The binder covers a mixed surface on its target, a DUF1840 domain-containing protein from Legionellaceae. The site takes in strands, nearby loops and parts of helices, with acidic, basic and aromatic side chains among them.

Target sequence: MITFSCDAYENISYFNDVAKSLLSLMGHSGAVPGALTAEEVSEALSNLQQGLGRDKTNSAQKDTDDEEPQISLRKRAVPLISMLEAAVKKKCDVMWS

The binder is a nanobody (VHH) of 117 residues, whose variable loops are called CDRs.

Starting design: QLQLVESGGGLVQAGGSMRLSCAASGFSDDDAIGWHRQAPGKQRELVAKIWDDLPDYDDSVKGRFTISRDNTKNTVYLQMNSLKVEDTAVYYCAATEHDYSEEYDYWGQGTQVTVSS

Predicted complex (target, then binder):
């Protein structure tokens, strides 16, 4: 289990496969432990959102568990996206271990 | 009243299957429900969780265990297949208000699962 943390948000834990998939979409190597500096968080957030396909706004109407695994990953990513948004706003580093 | 009651444990041969049930009274889809296990002399570990009908698994059980939820019965199931002796443990159903939390606030009494060779 891998735990993400920053000063601006409560801790978020994922099982390894989910956490590493999200790190990959953020543009990170997937090394654990790791960190993003406050300056790096904005780009990581943008990469994650693009990788999840959030620019395609139809997911809410097709939000069922019988969809592809990518749709499940979008749902699981919501708390991490909120953490990264908070970290951008508060200019906080983000760490995982 | 928030209550978690496990059932379905017992003795099974290695390679066998068993289904655990967790009656989860008073919890909603916004609550994450997780199965933890503790073998004698070992730390308790989370092995599977479900939140908003999204299952997730520890690597040690992925592909063998399936967690599911029946909202009409307020019950969460753990289907355990291809059981190994190392799966022998007390299995606890637990709940928390956040999918991403490591800390579970509500716990059942546990059910023993014993896998014999």
């Amino acid at each position: 289990m891998i735990t993400f943390s920053c000063d601006a948000y409560e801790n978020i834990s994922y099982f390894n496969d989910v956490a590493k998939s999200l790190l990959s979409l953020m543009g990170h190597s997937g090394a654990v432990p790791g960190a993003l500096t406050a300056e790096e968080v904005s780009e990581a957030l943008s990469n994650l959102q693009q990788g999840l396909g959030r620019d395609k706004t139809n997911s809410a109407q097709k939000d069922t568990d019988d969809e592809e695994p990518q749709i499940s990953l979008r749902k699981r990513a919501v708390p991490l996206i909120s953490m990264l948004e908070a970290a951008v706003k508060k200019k906080c580093d983000v760490m995982w271990s | 009243q928030l209550q978690l009651v496990e059932s379905g444990g017992g003795l099974v041969q290695a390679g066998g299957s068993m289904r655990l049930s967790c009656a989860a009274s008073g919890f909603s889809d916004d609550d994450a429900i997780g199965w933890h296990r503790q073998a004698p002399g070992k730390q308790r570990e989370l092995v599977a969780k479900i939140w908003d009908d999204l299952p997730d698994y520890d690597d040690s059980v992925k592909g063998r265990f399936t967690i599911s939820r029946d909202n009409t019965k307020n019950t969460v199931y753990l289907q355990m297949n291809s059981l190994k002796v190392e799966d022998t443990a007390v299995y606890y159903c637990a709940a928390t208000e956040h999918d991403y939390s490591e800390e579970y606030d509500y716990w059942g009494q546990g059910t023993q699962v014993t896998v014999s060779s």

All structures here are models, and all outcomes are predicted from them rather than measured. Numbering is sequential along each chain and follows no antibody scheme. Each step edits the running best, initially the starting design, and is compared with it.

## Step 1: E102A

Problem: What happens when E102A replaces a CDR3 glutamate with alanine?

Solution: The modelled interface improves, and the edit is kept. The starting design cannot be placed reliably on the target, whereas Ala102 rests against target Asn11 and forms a backbone-to-backbone hydrogen bond with it. Removing a negative charge near target Glu10 may let the two backbones approach.

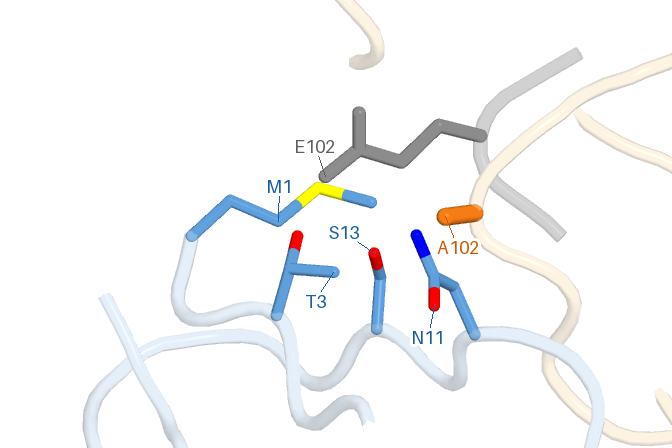
E102A is shown with the old side chain in gray, the new one in orange, and target Met1, Thr3, Asn11 and Ser13 in blue. These views use one predicted model apiece and draw its polar contacts as dashes; the discussion ignores those that don't recur across predictions.

## Step 2: H98S and A102P

Problem: How does CDR3 respond to a serine from H98S and a proline from A102P?

Solution: The pair is disfavored by the calculation and dropped. In the running best, His98 grazes target Glu10 and Ala102 bonds to target Asn11, but the variant has no dependable placement. Proline lacks an amide hydrogen and could disrupt backbone pairing, though H98S may share the blame.

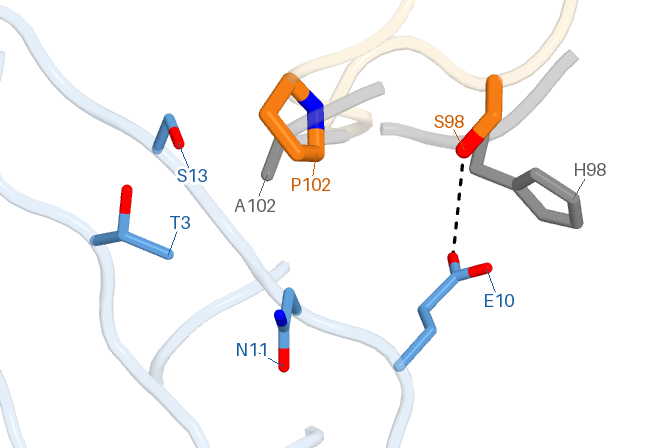
A102P and H98S appear with target Thr3, Glu10, Asn11 and Ser13.

## Step 3: K49R and D99P

Problem: What follows from combining K49R in CDR2 with D99P in CDR3?

Solution: This design is expected to be a far stronger binder and becomes the running best. Arg49 keeps the lysine's hydrogen bond to the backbone of target Ser13 but gives up packing on target Phe15. Pro99 brushes target Pro79, where aspartate had no lasting contact. Binder Asp56 now meets target Arg76, and binder Ala102 meets target Ile12. Proline may stiffen CDR3 in a useful shape, but neither edit is tested alone.

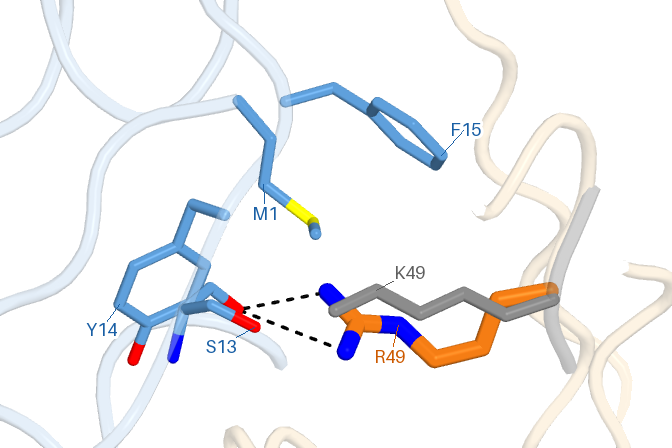
K49R is drawn with target Met1, Ser13, Tyr14 and Phe15.

## Step 4: R49M and L54Y

Problem: In CDR2, R49M removes a charge and L54Y adds an aromatic ring. What is the effect?

Solution: The edits are predicted to destabilize the complex and are discarded. Methionine cannot replace the arginine's hydrogen bond to target Ser13 and only skims target Phe15. Binder Leu54 lies against target Ser72, Lys75 and Arg76, while tyrosine retains just the lysine. Either loss could matter.

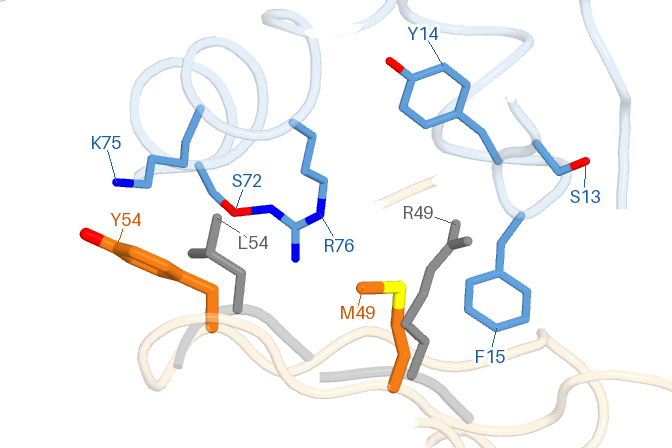
L54Y and R49M are shown with target Ser13, Tyr14, Phe15, Ser72, Lys75 and Arg76.

## Step 5: D52G and L54H

Problem: How does the design fare with D52G and L54H, both in CDR2?

Solution: The modelled interface deteriorates sharply, so the running best stands. Glycine removes the salt bridge from binder Asp52 to target Lys75. His54 hydrogen-bonds to target Ser72 and packs there and on Lys75, but loses target Arg76. Binder Tyr100 gains a hydrogen bond to that arginine, yet the new bonds apparently cannot offset the losses.

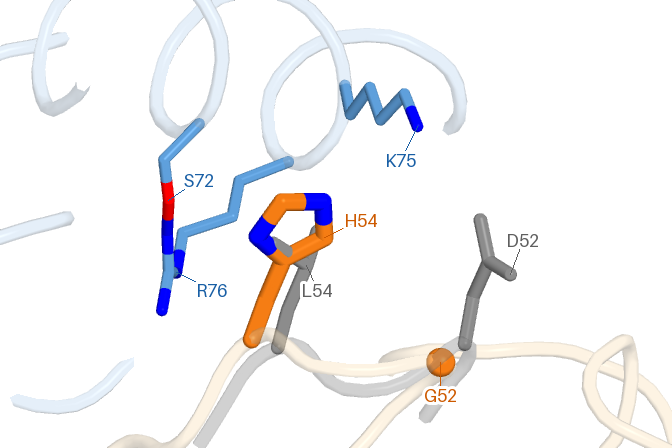
L54H and D52G appear with target Ser72, Lys75 and Arg76.

## Step 6: D58Y and S101H

Problem: What do two larger side chains do, with D58Y in CDR2 and S101H in CDR3?

Solution: The calculation strongly disfavors them, and neither is kept. Tyr58 lies on target Phe15, as aspartate does. Ser101 lightly touches the target from Glu10 to Ser13, whereas His101 packs on and hydrogen-bonds to Glu10 alone. Binder His98 loses its packing there, so the histidines may compete, although the contacts hardly explain so large a setback.

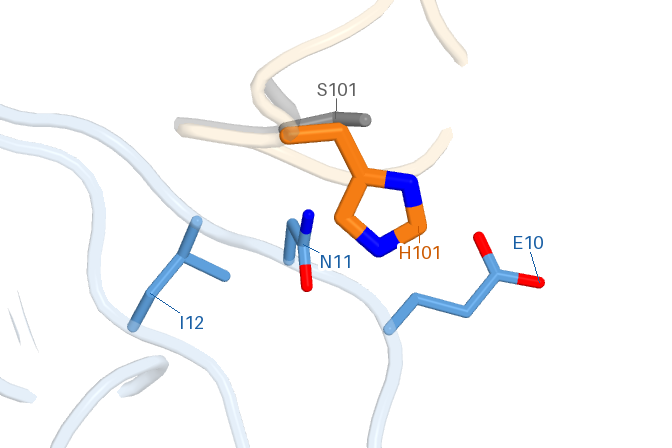
S101H is drawn with target Glu10, Asn11 and Ile12.

## Step 7: D52Y and D58V

Problem: What if D52Y and D58V remove two negative charges from CDR2?

Solution: The variant is expected to be a weaker binder and is set aside. Val58 preserves packing on target Phe15, but Tyr52 only grazes target Lys75. The missing salt bridge is a plausible cause.

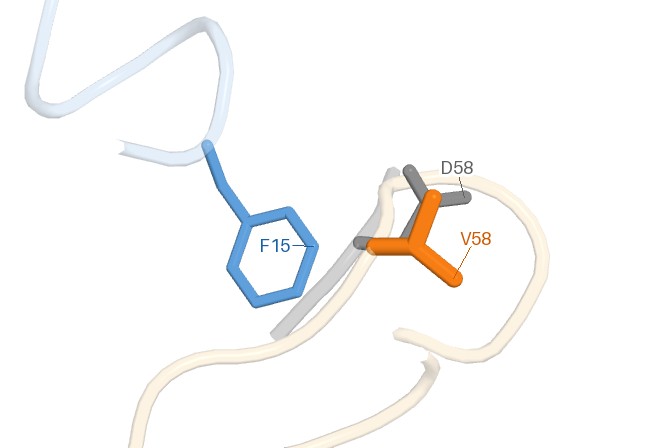
D58V is shown beside target Phe15.

## Step 8: L54Y and D58I

Problem: How does L54Y fare alongside D58I, another CDR2 edit?

Solution: The pair is predicted to destabilize the complex greatly and is dropped. In the running best, Leu54 sits on target Ser72, Lys75 and Arg76, and Asp58 on target Phe15. The variant's position is too uncertain for its contacts to explain anything.

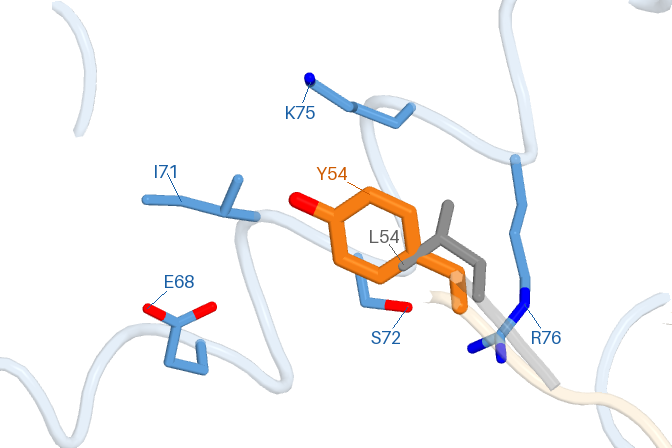
L54Y appears with target Glu68, Ile71, Ser72, Lys75 and Arg76.

## Step 9: P99Y

Problem: What happens when P99Y alone turns the CDR3 proline into tyrosine?

Solution: The modelled interface deteriorates greatly, and proline stays. Tyrosine presses more fully on target Pro79, but binder Asp56 loses its packing on target Arg76, as does binder Ala102 on target Ile12. This suggests that proline matters more for shaping the loop than for touching the target.

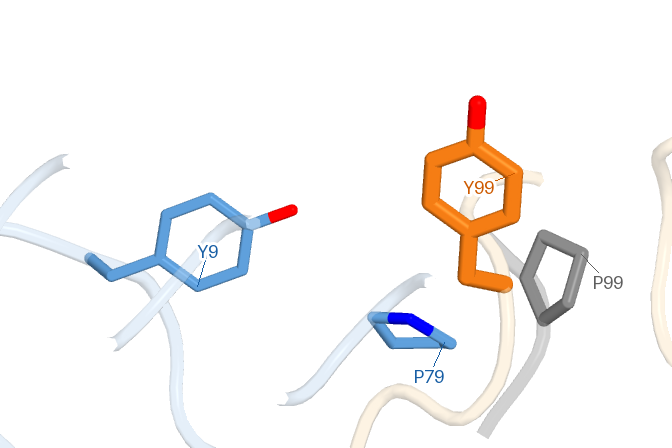
P99Y is drawn with target Tyr9 and Pro79.

## Step 10: H98R and A102H

Problem: What comes of placing arginine and histidine in CDR3 through H98R and A102H?

Solution: The pair is favored by the calculation and joins the running best. Arg98 still packs against target Glu10 and adds a salt bridge. His102 retains alanine's contacts with target Asn11 and Ile12, reaches target Thr3 and hydrogen-bonds to target Ser13. Elsewhere, binder Asp59 gains a hydrogen bond to target Asn16, while binder Asp56 loses packing on target Arg76. Both edits seem suited to this polar patch, and their effects cannot be separated.

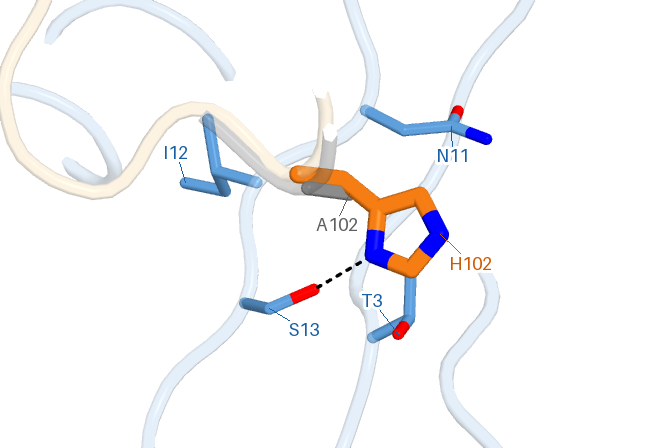
A102H is shown with target Thr3, Asn11, Ile12 and Ser13.

## Step 11: Y100F

Problem: Y100F removes a hydroxyl group from CDR3. How does the design respond?

Solution: It is expected to be a weaker binder, so tyrosine remains. Both residues pair with the backbone of target Ser13 and lie against target Tyr14, Arg76 and Pro79. The hydroxyl seems to help, but these contacts do not show why.

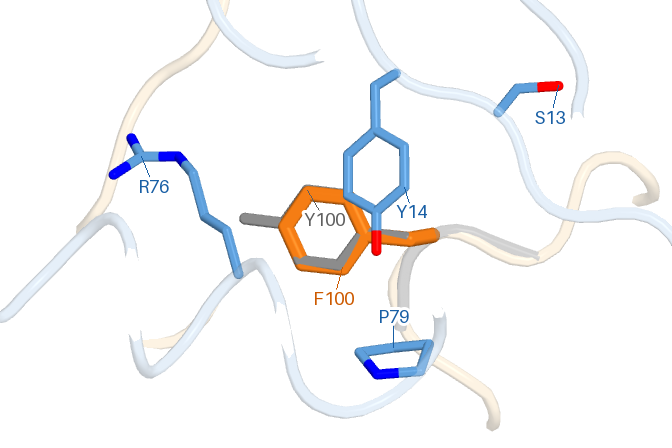
Y100F appears with target Ser13, Tyr14, Arg76 and Pro79.

## Step 12: P99V

Problem: What does P99V do by giving CDR3 a valine, close to proline in size?

Solution: The edit is heavily disfavored by the calculation and discarded. Valine brushes target Pro79 just as proline does. Binder Asp56 regains target Arg76, but binder His102 loses target Ile12. Both replacements for proline cost that Ile12 contact, which again points to a role in loop shape.

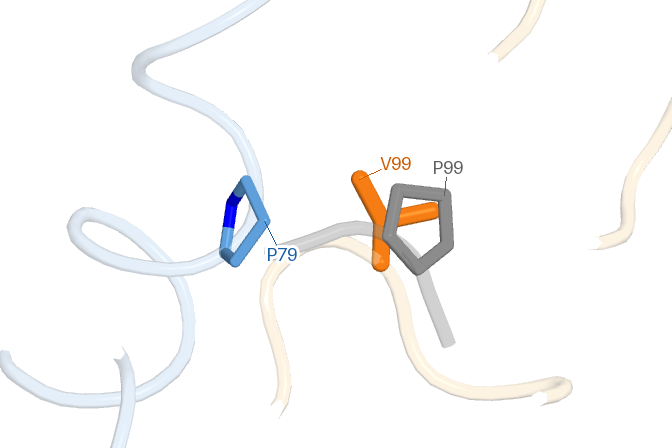
P99V is drawn beside target Pro79.

## Step 13: L54Y and Y57W

Problem: What is the result of enlarging two CDR2 residues with L54Y and Y57W?

Solution: The modelled interface deteriorates, and neither edit is kept. Trp57 only skims target Phe15, like the tyrosine it replaces. Tyr54 packs on target Ser72 and Lys75 and hydrogen-bonds to the latter, but lacks leucine's contact with target Arg76, which may be worth more.

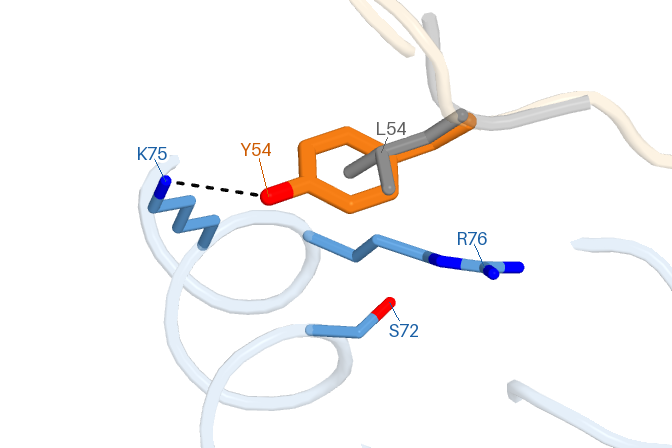
L54Y is shown with target Ser72, Lys75 and Arg76.

## Step 14: D52E

Problem: What happens when D52E lengthens an acidic side chain in CDR2?

Solution: Predicted binding is essentially unchanged, and the running best keeps aspartate. Either acid forms the salt bridge with target Lys75, so charge appears to matter more here than length.

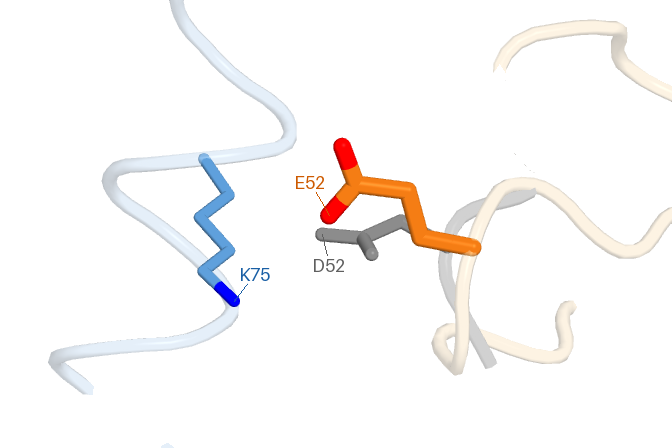
D52E appears beside target Lys75.

## Step 15: P55D and Y104W

Problem: How do P55D in CDR2 and Y104W in CDR3 affect the design?

Solution: They are predicted to stabilize the complex, and both are carried forward. Asp55 keeps proline's backbone hydrogen bond to target Arg76, and binder position 104 has no persistent target contact before or after. The visible gain is a salt bridge from binder Asp53 to target Lys75. A more flexible, more acidic CDR2 may suit this basic helix, though an indirect effect of Trp104 is possible.

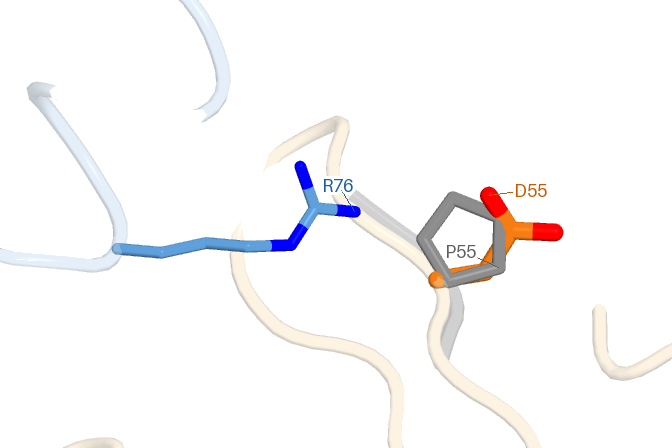
P55D is drawn with target Arg76.

## Step 16: D56E and H102D

Problem: What follows when D56E lengthens a CDR2 acid and H102D puts an acid in CDR3?

Solution: A far weaker binder is expected, and the pair is dropped. Asp56 packs on target Phe15 and Arg76 and forms a salt bridge with the arginine. Glu56 abandons Arg76, lying on target Phe15 and Val18 and hydrogen-bonding to the Phe15 backbone. Asp102 still touches target Asn11 and bonds to target Ser13, but loses histidine's backbone pairing and its packing on target Thr3 and Ile12. Binder Ser101 also loses a hydrogen bond to target Glu10. Either edit could be responsible.

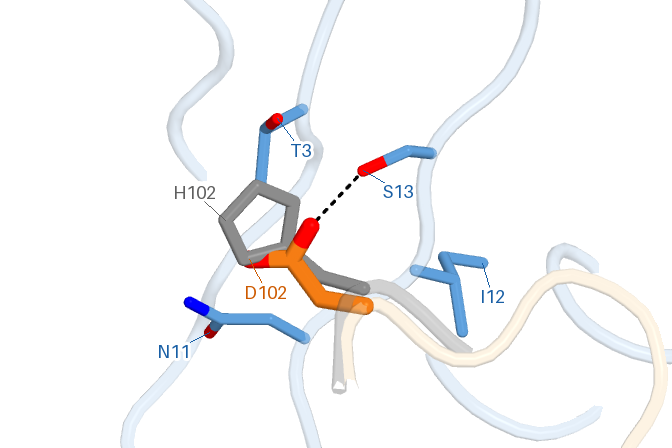
H102D is shown with target Thr3, Asn11, Ile12 and Ser13.

## Step 17: D53N and R98E

Problem: D53N neutralizes a CDR2 charge and R98E reverses one in CDR3. What is the outcome?

Solution: The calculation disfavors the pair, leaving the running best in place. Asn53 loses the salt bridge to target Lys75. Glu98 sets a like charge beside target Glu10, probably turning attraction into repulsion, and binder Ser101 no longer bonds to that glutamate.

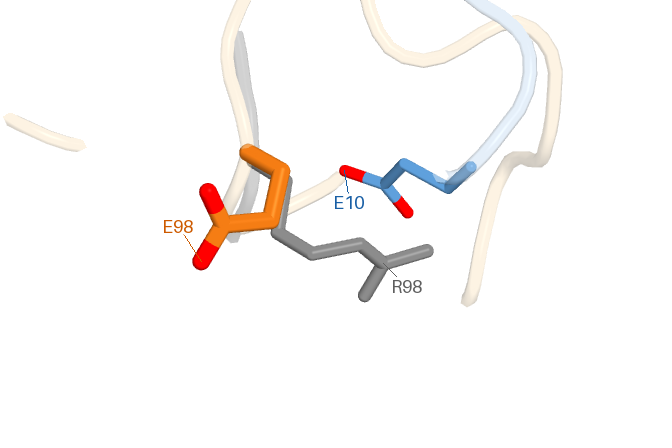
R98E appears beside target Glu10.

## What the target wants

The overall best comes from step 15 and is expected to be a far stronger binder than the start, with a confidently modelled interface. Its net edits are K49R, P55D, H98R, D99P, E102H and Y104W.

Final design: QLQLVESGGGLVQAGGSMRLSCAASGFSDDDAIGWHRQAPGKQRELVARIWDDLDDYDDSVKGRFTISRDNTKNTVYLQMNSLKVEDTAVYYCAATERPYSHEWDYWGQGTQVTVSS

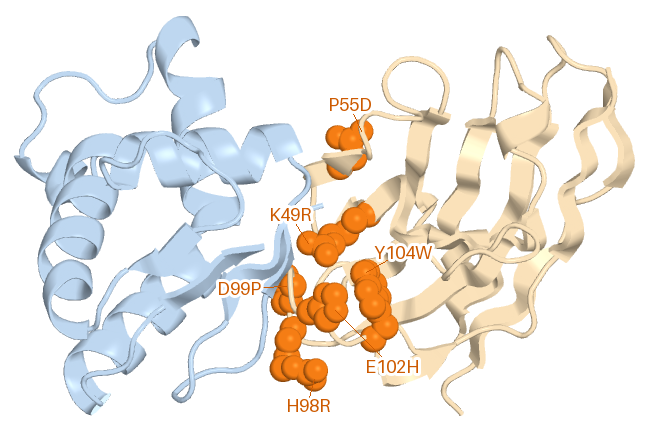
The final complex is shown with the target in pale blue, the binder in pale orange, and side chains that differ from the start as orange spheres.

Along the target's stretch from Glu10 to Tyr14, the predictions favor backbone pairing through binder Tyr100 and His102, whose rings also pack against the surface. They favor a positive Arg98 opposite target Glu10, a hydrogen-bond donor such as binder Arg49 for the backbone of target Ser13, and proline at binder position 99, probably for its shape.

At the target helix bearing Lys75 and Arg76, they favor an acidic CDR2. Binder Asp52, Asp53 and Asp56 supply salt bridges, with glutamate serving about as well at 52, while binder Trp51 and Leu54 supply packing. Binder Leu46, Asp56 and Asp58 cover target Phe15, and the binder's framework Lys62 pairs with target Asp17.

The clearest things to avoid in the binder are tyrosine or valine at 99 and phenylalanine at 100, each tested alone. Less certainly, because the edits come in pairs, the predictions disfavor acids at 98 or 102, aromatic rings at 54, and removing the negative charge at 52, 53 or 58.